Student: Which surface of the target, a bacterial BolA family transcriptional regulator, does this nanobody cover?

Target: MKEEIAKEVLEKCNGCYLHITDDSDSHKGHRGVSRHENTHFNVTIVSDTFLNKTKVKRHQYIYDICKPFFERGLHALSLQTLTHLEWKTNG

Starting nanobody: QVQLVESGGGLVQAEGSLRLSCLVSGDFFTFNPLGWYRQAPGKQREFVARINFLRTTEYADSVRGRFTISKDNSKKTLYLQMGSLQPEDTAVYYCRLEGPYGYWGQGTQVTVSS

Co-folded model of the target and the binder:
Amino acid sequence: MKEEIAKEVLEKCNGCYLHITDDSDSHKGHRGVSRHENTHFNVTIVSDTFLNKTKVKRHQYIYDICKPFFERGLHALSLQTLTHLEWKTNG
Amino acid sequence: QVQLVESGGGLVQAEGSLRLSCLVSGDFFTFNPLGWYRQAPGKQREFVARINFLRTTEYADSVRGRFTISKDNSKKTLYLQMGSLQPEDTAVYYCRLEGPYGYWGQGTQVTVSS
């Protein structure tokens, strides 16, 4: 699923840098553990398409791209959405 | 932040082989396209090869069949295997994190003697 998310984001988010990690294992440590791979991902996206957009609007755009994956067992995306300048100053 | 560091350049005889490496620091190695470029003295920097995260490759016509691009995600290392080298392959070779903002290594010199 991680590679499918990457392909869809790269196709639809023109001019971005992308990093994805699988965080599914960190969410199975609670009582009554249920193991599901491909349930939680951390996604960092660097793109100047985010200029003059609120964090909420940036995240909504990425969630809309990923909507089909939520129907296929994705539980959560933890998003970090940055402009190129934000990434350079926060890196 | 992203740093790219090339290594493996040097002096080699014509028809020889050389393997370049590019170590990429940071998080953007796996999913973003990566490329090799080269610049001979007095010439513009030119495209050599590119590989994407699905390992689809693209080559300049001048190197097709002689050079092979590859990558190792676990080592965050991009490779260029260069075979059948000729004097016209003499250049500084650069790796690049492809994309809108252009991050480059400092380059490694390849010199092919006749």

Tutor: It covers the strand running from Y17 to I20, the loop before it, and flanking helices carrying A6, L10, H84 and W87. Both chains are numbered sequentially, with no antibody scheme. All structures and binding effects here are computed predictions rather than experimental measurements.

Student: What do the nanobody mutations D27->N and N32->S do in CDR1?

Tutor: The mutant scores above the starting design and becomes the current lead. N27 drops a negative charge but keeps the packing and backbone hydrogen bond with target H19. The shorter S32 loses the bond to target L18 and only grazes Y17, while binder Y101 trades packing on Y17 for a backbone bond to it. Neither mutation can be credited alone.

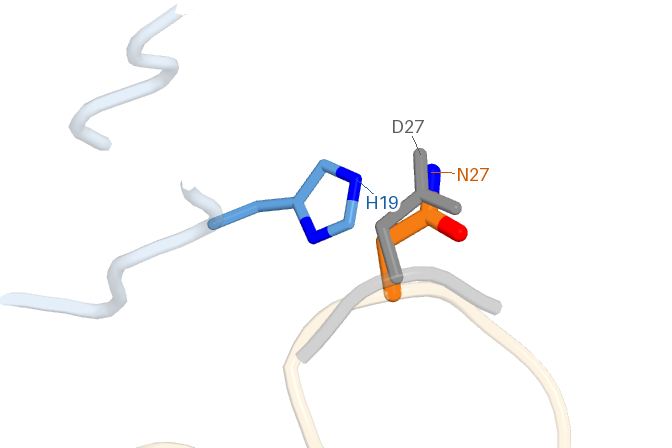
D27->N beside target H19, with the old side chain gray, the new one orange and target residues blue. In every panel, a dashed line is a polar contact in that particular model; a bond that most other predictions lack is treated as absent in the text.

Student: What about P33->T in CDR1, F53->Y in CDR2 and P100->G in CDR3?

Tutor: Together they are predicted to be beneficial, giving a new lead. Position 33 makes no steady contact either way, and Y53 keeps target K7 and L10 but leaves A6. G100 replaces proline's packing with a backbone-to-backbone bond to target G15, and binder G99 bonds to Y17, although Y101 and Y103 lose hydrogen bonds. Glycine's flexibility and free amide may help the loop settle.

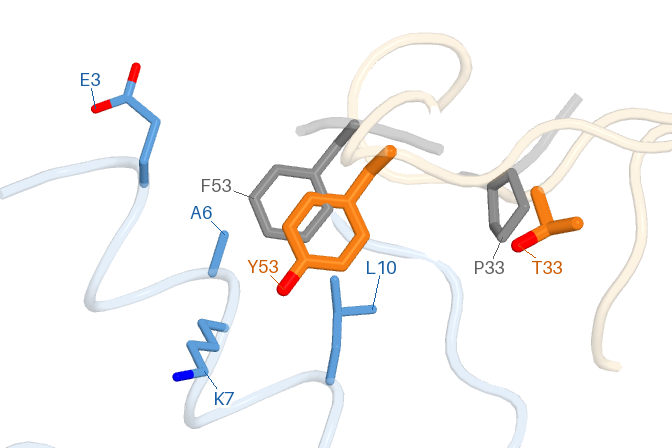
F53->Y and P33->T, with target E3, A6, K7 and L10.

Student: And Y101->M with Y103->F, both in CDR3?

Tutor: That pair is predicted to be neutral, so the current lead stays. Y101 packs on target H84 and K88, whereas M101 lies against Y17, H84 and W87 and bonds to Y17 through its backbone. F103 keeps tyrosine's contacts with Y17 and W87. One hydrophobic arrangement seems to substitute for another.

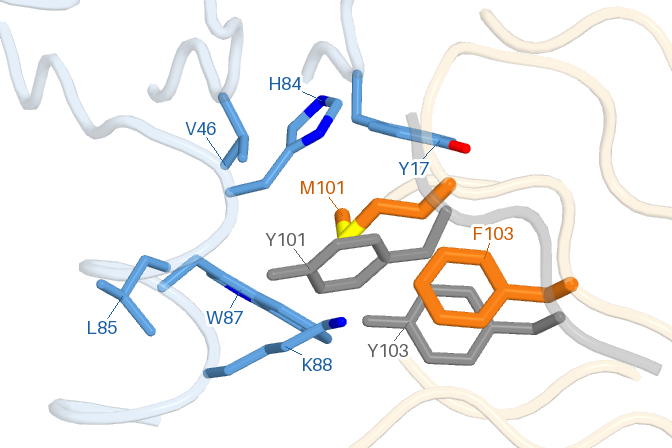
Y101->M and Y103->F near target Y17, H84, W87 and K88.

Student: How does S32->L in CDR1 fare with E98->F in CDR3?

Tutor: It scores far below the current lead. Both original residues only brush target Y17, and the mutant has no reliable placement on the target. Bulky hydrophobic replacements may crowd the loops, but the contacts cannot confirm that.

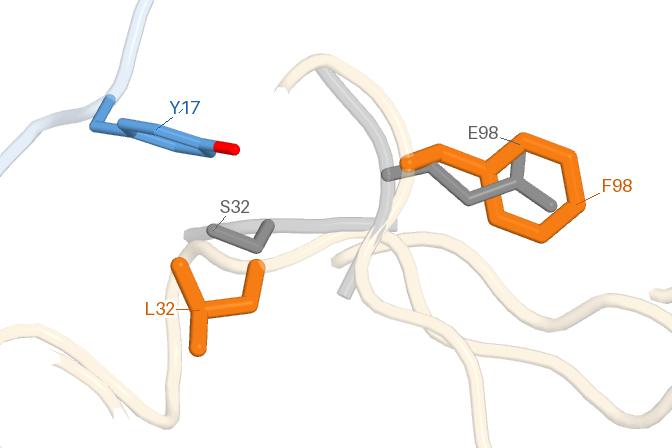
S32->L and E98->F near target Y17, superposed on the lead's pose.

Student: Suppose CDR3 takes E98->I, Y101->W and Y103->R.

Tutor: The combination is predicted to be very damaging. I98 remains marginal, W101 keeps target H84 but swaps K88 for L85, and R103 keeps W87 but loses Y17. Binder Y53 also leaves target K7. Replacing an aromatic ring with a positive charge near target K88 could be part of the cost.

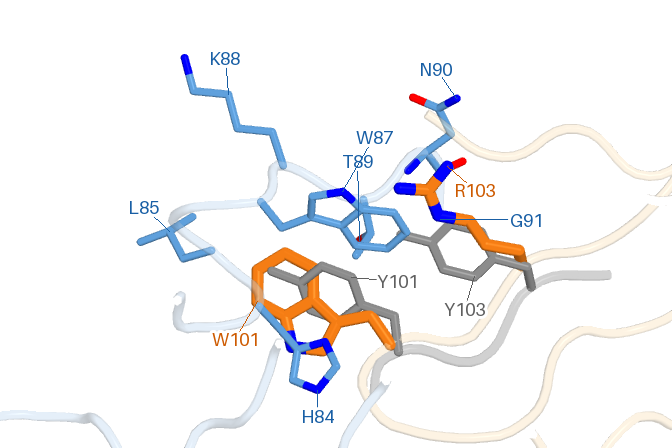
Y101->W and Y103->R beside target H84, L85, W87 and K88.

Student: What happens with F31->H in CDR1, plus G100->N and Y103->S?

Tutor: These are predicted to be strongly deleterious, and no dependable pose emerges. In the lead, F31 nestles among target K2, A6, L18 and I20, a largely nonpolar patch that probably suits histidine less. The mutant also removes the ring at 103 and the glycine that bonds to target G15, so the cause is unresolved.

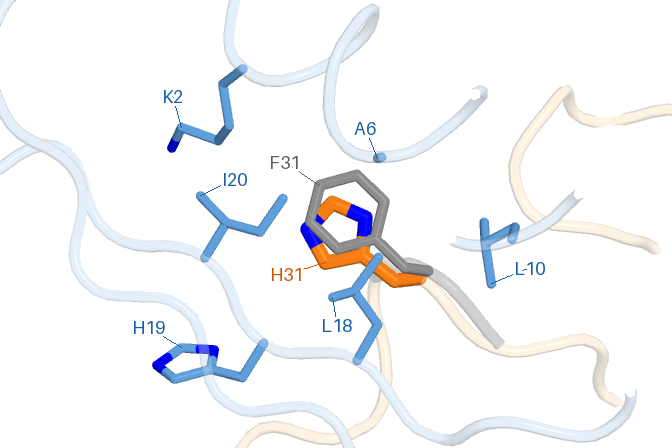
F31->H among target K2, A6, L18 and I20, superposed on the lead's pose.

Student: How about G99->Y and Y103->D?

Tutor: This mutant falls far below the current lead. D103 gains a hydrogen bond to target Y17 and a salt bridge with K88, but surrenders the aromatic packing. Y99 merely skims target G15 and C16, and the backbone bonds from binder positions 99, 100 and 102 disappear. An exposed salt bridge apparently cannot repay those losses.

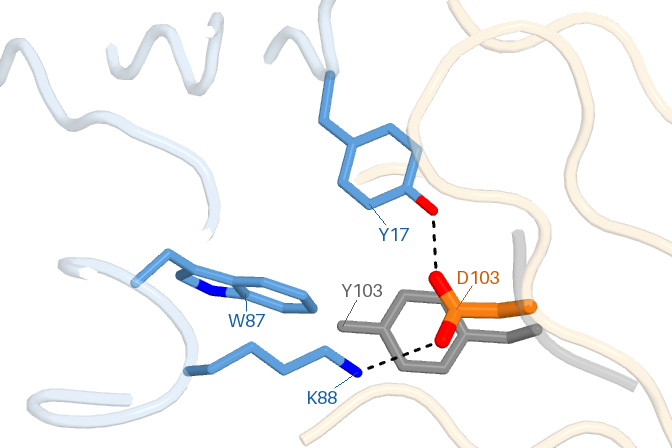
Y103->D with target Y17, W87 and K88.

Student: What if N27->D and Y53->F restore starting residues, alongside G99->F?

Tutor: The prediction is that this is severely damaging, with no trustworthy pose. D27 and F53 both contact the target in the starting design, so suspicion falls on F99. A ring may not fit where glycine brings its backbone up to target Y17, though this mutation is not isolated.

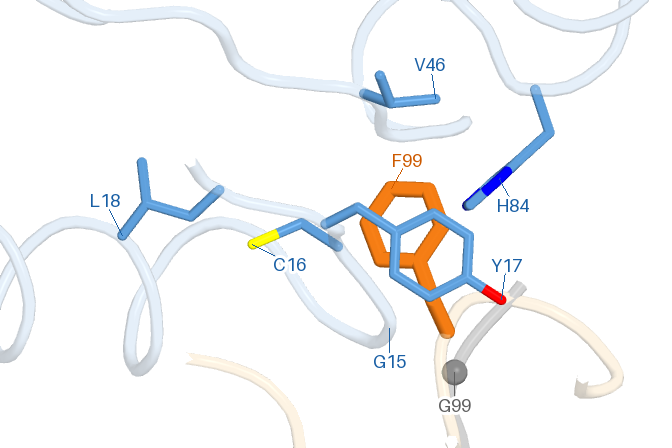
G99->F near target G15, C16, Y17 and H84, superposed on the lead's pose.

Student: What comes of F28->G and F31->L in CDR1, with Y53->L?

Tutor: The mutant scores far lower than the current lead, and its position on the target is uncertain. F28 normally spans target Y17, L18, H19, T44, V46 and W87, which glycine cannot do. Leucines at 31 and 53 stay hydrophobic but lack the broad, flat rings. Lost packing is the likely explanation.

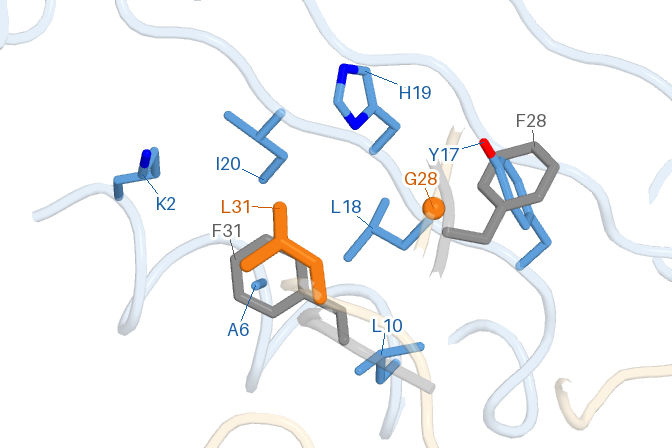
F31->L and F28->G, with target K2, A6, L10 and Y17 through I20.

Student: And Y53->E alone?

Tutor: It is predicted to be deleterious. Tyrosine rests on target K7 and L10, while glutamate keeps only L10 and forms no salt bridge with the lysine. Binder G99 also loses its bond to target Y17. This spot seems to reward a ring lying along K7's hydrocarbon stem more than an opposite charge.

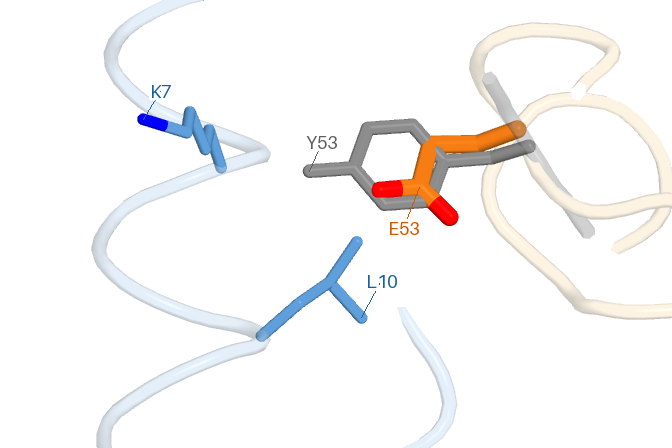
Y53->E beside target K7 and L10.

Student: What do F28->Y and F31->I do?

Tutor: They score far below the current lead, without a credible pose. The added hydroxyl may be hard to accommodate where F28 meets the target's strands and W87, and branched isoleucine may fit the A6, L18 and I20 patch poorly. Either could be responsible.

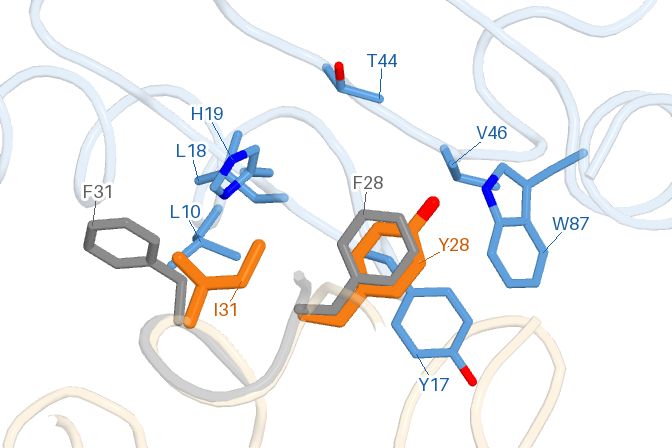
F28->Y and F31->I with target Y17, L18, H19, V46 and W87, superposed on the lead's pose.

Student: How does Y101->T compare?

Tutor: It is predicted to be tolerated, about level with the current lead, which stays. Threonine exchanges packing on target H84 and K88 for a hydrogen bond to K88. Binder V2 leaves target W87, and binder G102 loses its bond to Y17. The ring at 101 appears dispensable.

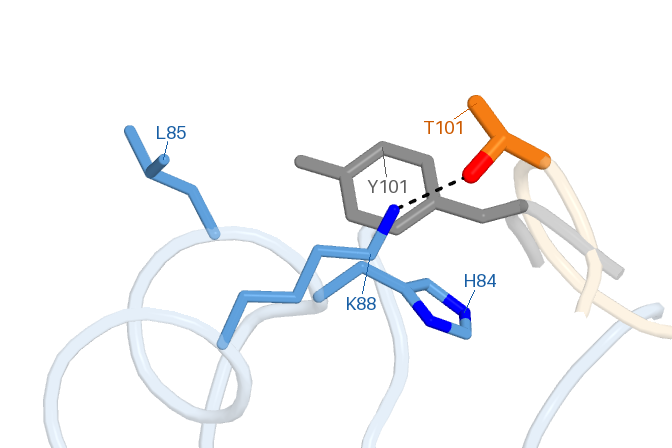
Y101->T near target H84, L85 and K88.

Student: And Y101->G?

Tutor: That is predicted to be advantageous, and it becomes the current lead. The tyrosine's packing goes, and G101's backbone bonds to target Y17 and K88. Binder L97 now bonds to Y17, while G99 switches from Y17 to C16 and H84, and G100 releases G15. Since methionine and threonine bring no gain, glycine's freedom probably matters, letting the main chain fit the surface.

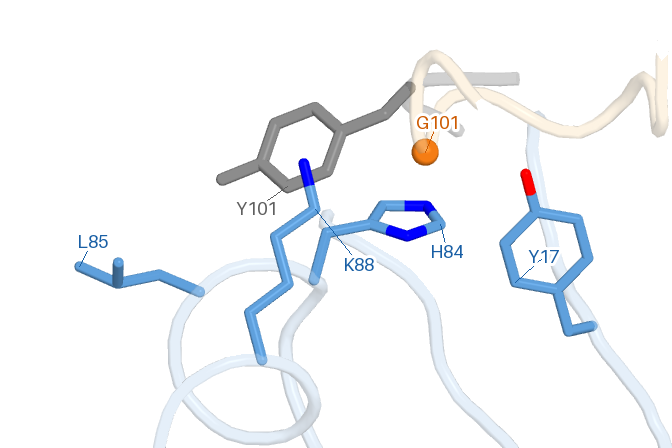
Y101->G with target Y17, H84, L85 and K88.

Student: From there, what about G100->T, G101->R and Y103->E?

Tutor: This mutant scores below the current lead. T100 bonds to target G15, R101 forms a salt bridge with D48, and E103 forms one with K88 while moving from Y17 to W87. However, the lead's backbone bonds from 97, 99 and 101 vanish, and they seem to be worth more than the charge pairs.

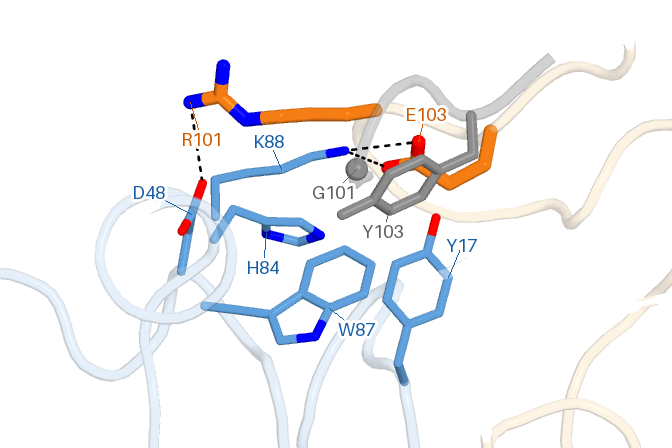
Y103->E and G101->R among target Y17, D48, H84, W87 and K88.

Student: What is the effect of S32->T, G99->S and G100->K?

Tutor: It is predicted to be highly deleterious. T32 and S99 pack on target Y17, and K100, replacing a glycine with little contact, reaches G15, D48 and H84. Yet the lead's backbone bonds from 97, 99 and 101 are lost again, suggesting that these side chains push CDR3 out of its favored shape.

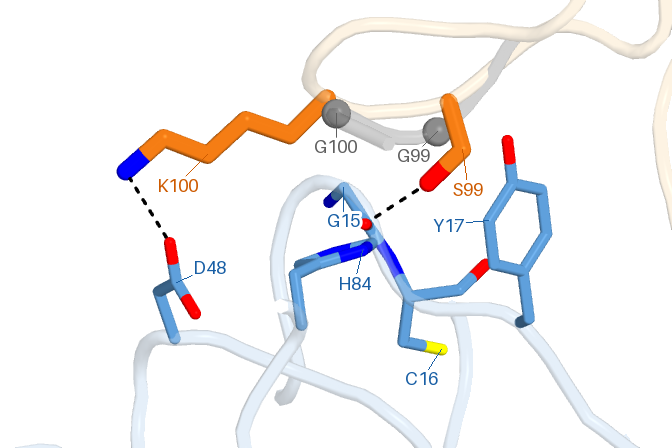
G99->S and G100->K near target G15, C16, Y17, D48 and H84.

Student: How does Y103->F do by itself?

Tutor: It scores far below the current lead. F103 keeps target Y17 and adds W87, but binder L97 loses its bond to Y17, and G99 returns from C16 and H84 to Y17. The tyrosine hydroxyl has no steady target partner, so the contacts do not fully explain this. The same mutation is tolerated alongside M101, so its effect seems to depend on the surrounding loop.

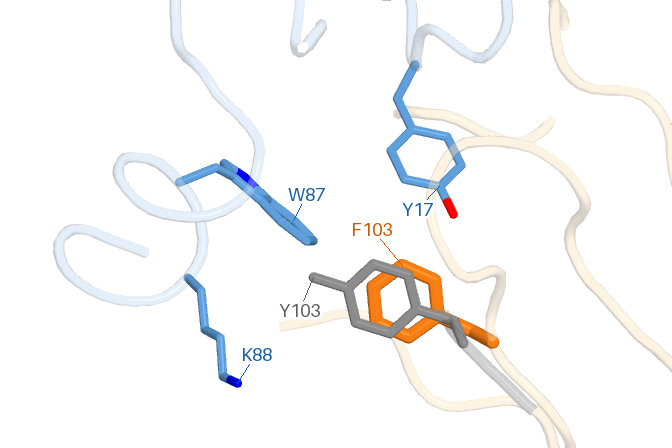
Y103->F beside target Y17, W87 and K88.

Student: And N27->S, F31->L and G100->F?

Tutor: They are predicted to be very damaging, leaving no convincing pose. The mutant shortens the residue against target H19, removes the ring beside L18 and I20, and adds bulk to the glycine-rich loop. Their separate effects are unknown.

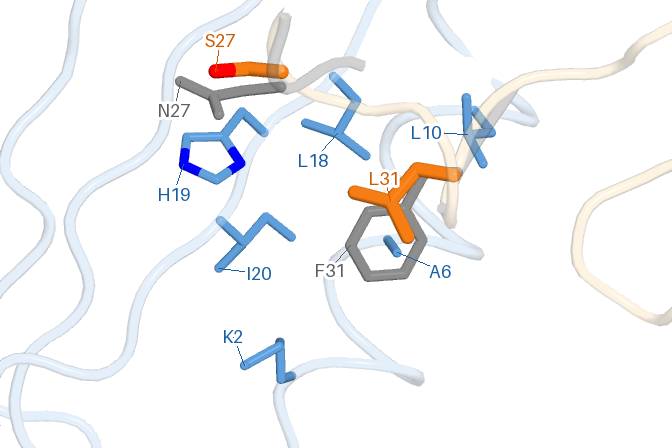
F31->L and N27->S with target A6, L18, H19 and I20, superposed on the lead's pose.

Student: Which design comes out best overall?

Tutor: The one carrying D27->N, N32->S, P33->T, F53->Y, P100->G and Y101->G. It scores far above the start, and its interface is predicted with confidence.

Final nanobody: QVQLVESGGGLVQAEGSLRLSCLVSGNFFTFSTLGWYRQAPGKQREFVARINYLRTTEYADSVRGRFTISKDNSKKTLYLQMGSLQPEDTAVYYCRLEGGGGYWGQGTQVTVSS

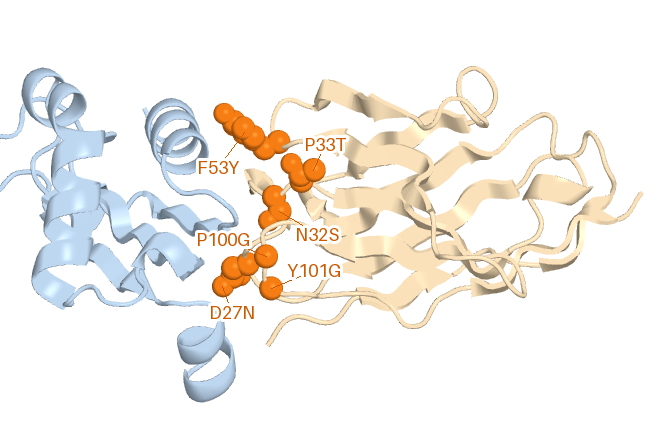
The final complex, with the target pale blue, the binder pale orange and side chains differing from the start as orange spheres.

Student: So what does this target want from a binder?

Tutor: The predictions favor phenylalanine at binder 28, against the target's strands and W87, and at 31, against A6, L18 and I20. Every mutant altering either scores far lower, though each carries other mutations too. They also favor an aromatic residue at 53 over target L10, tyrosine at 103 against Y17, and retaining N27 beside H19.

In CDR3, they favor glycines at 99 to 101, which appear to let the main chain from 97 to 101 bond with target C16, Y17, H84 and K88. They argue against adding bulk at 99 or 100, putting glutamate at 53, and trading backbone bonds or aromatic packing for salt bridges to target D48 or K88.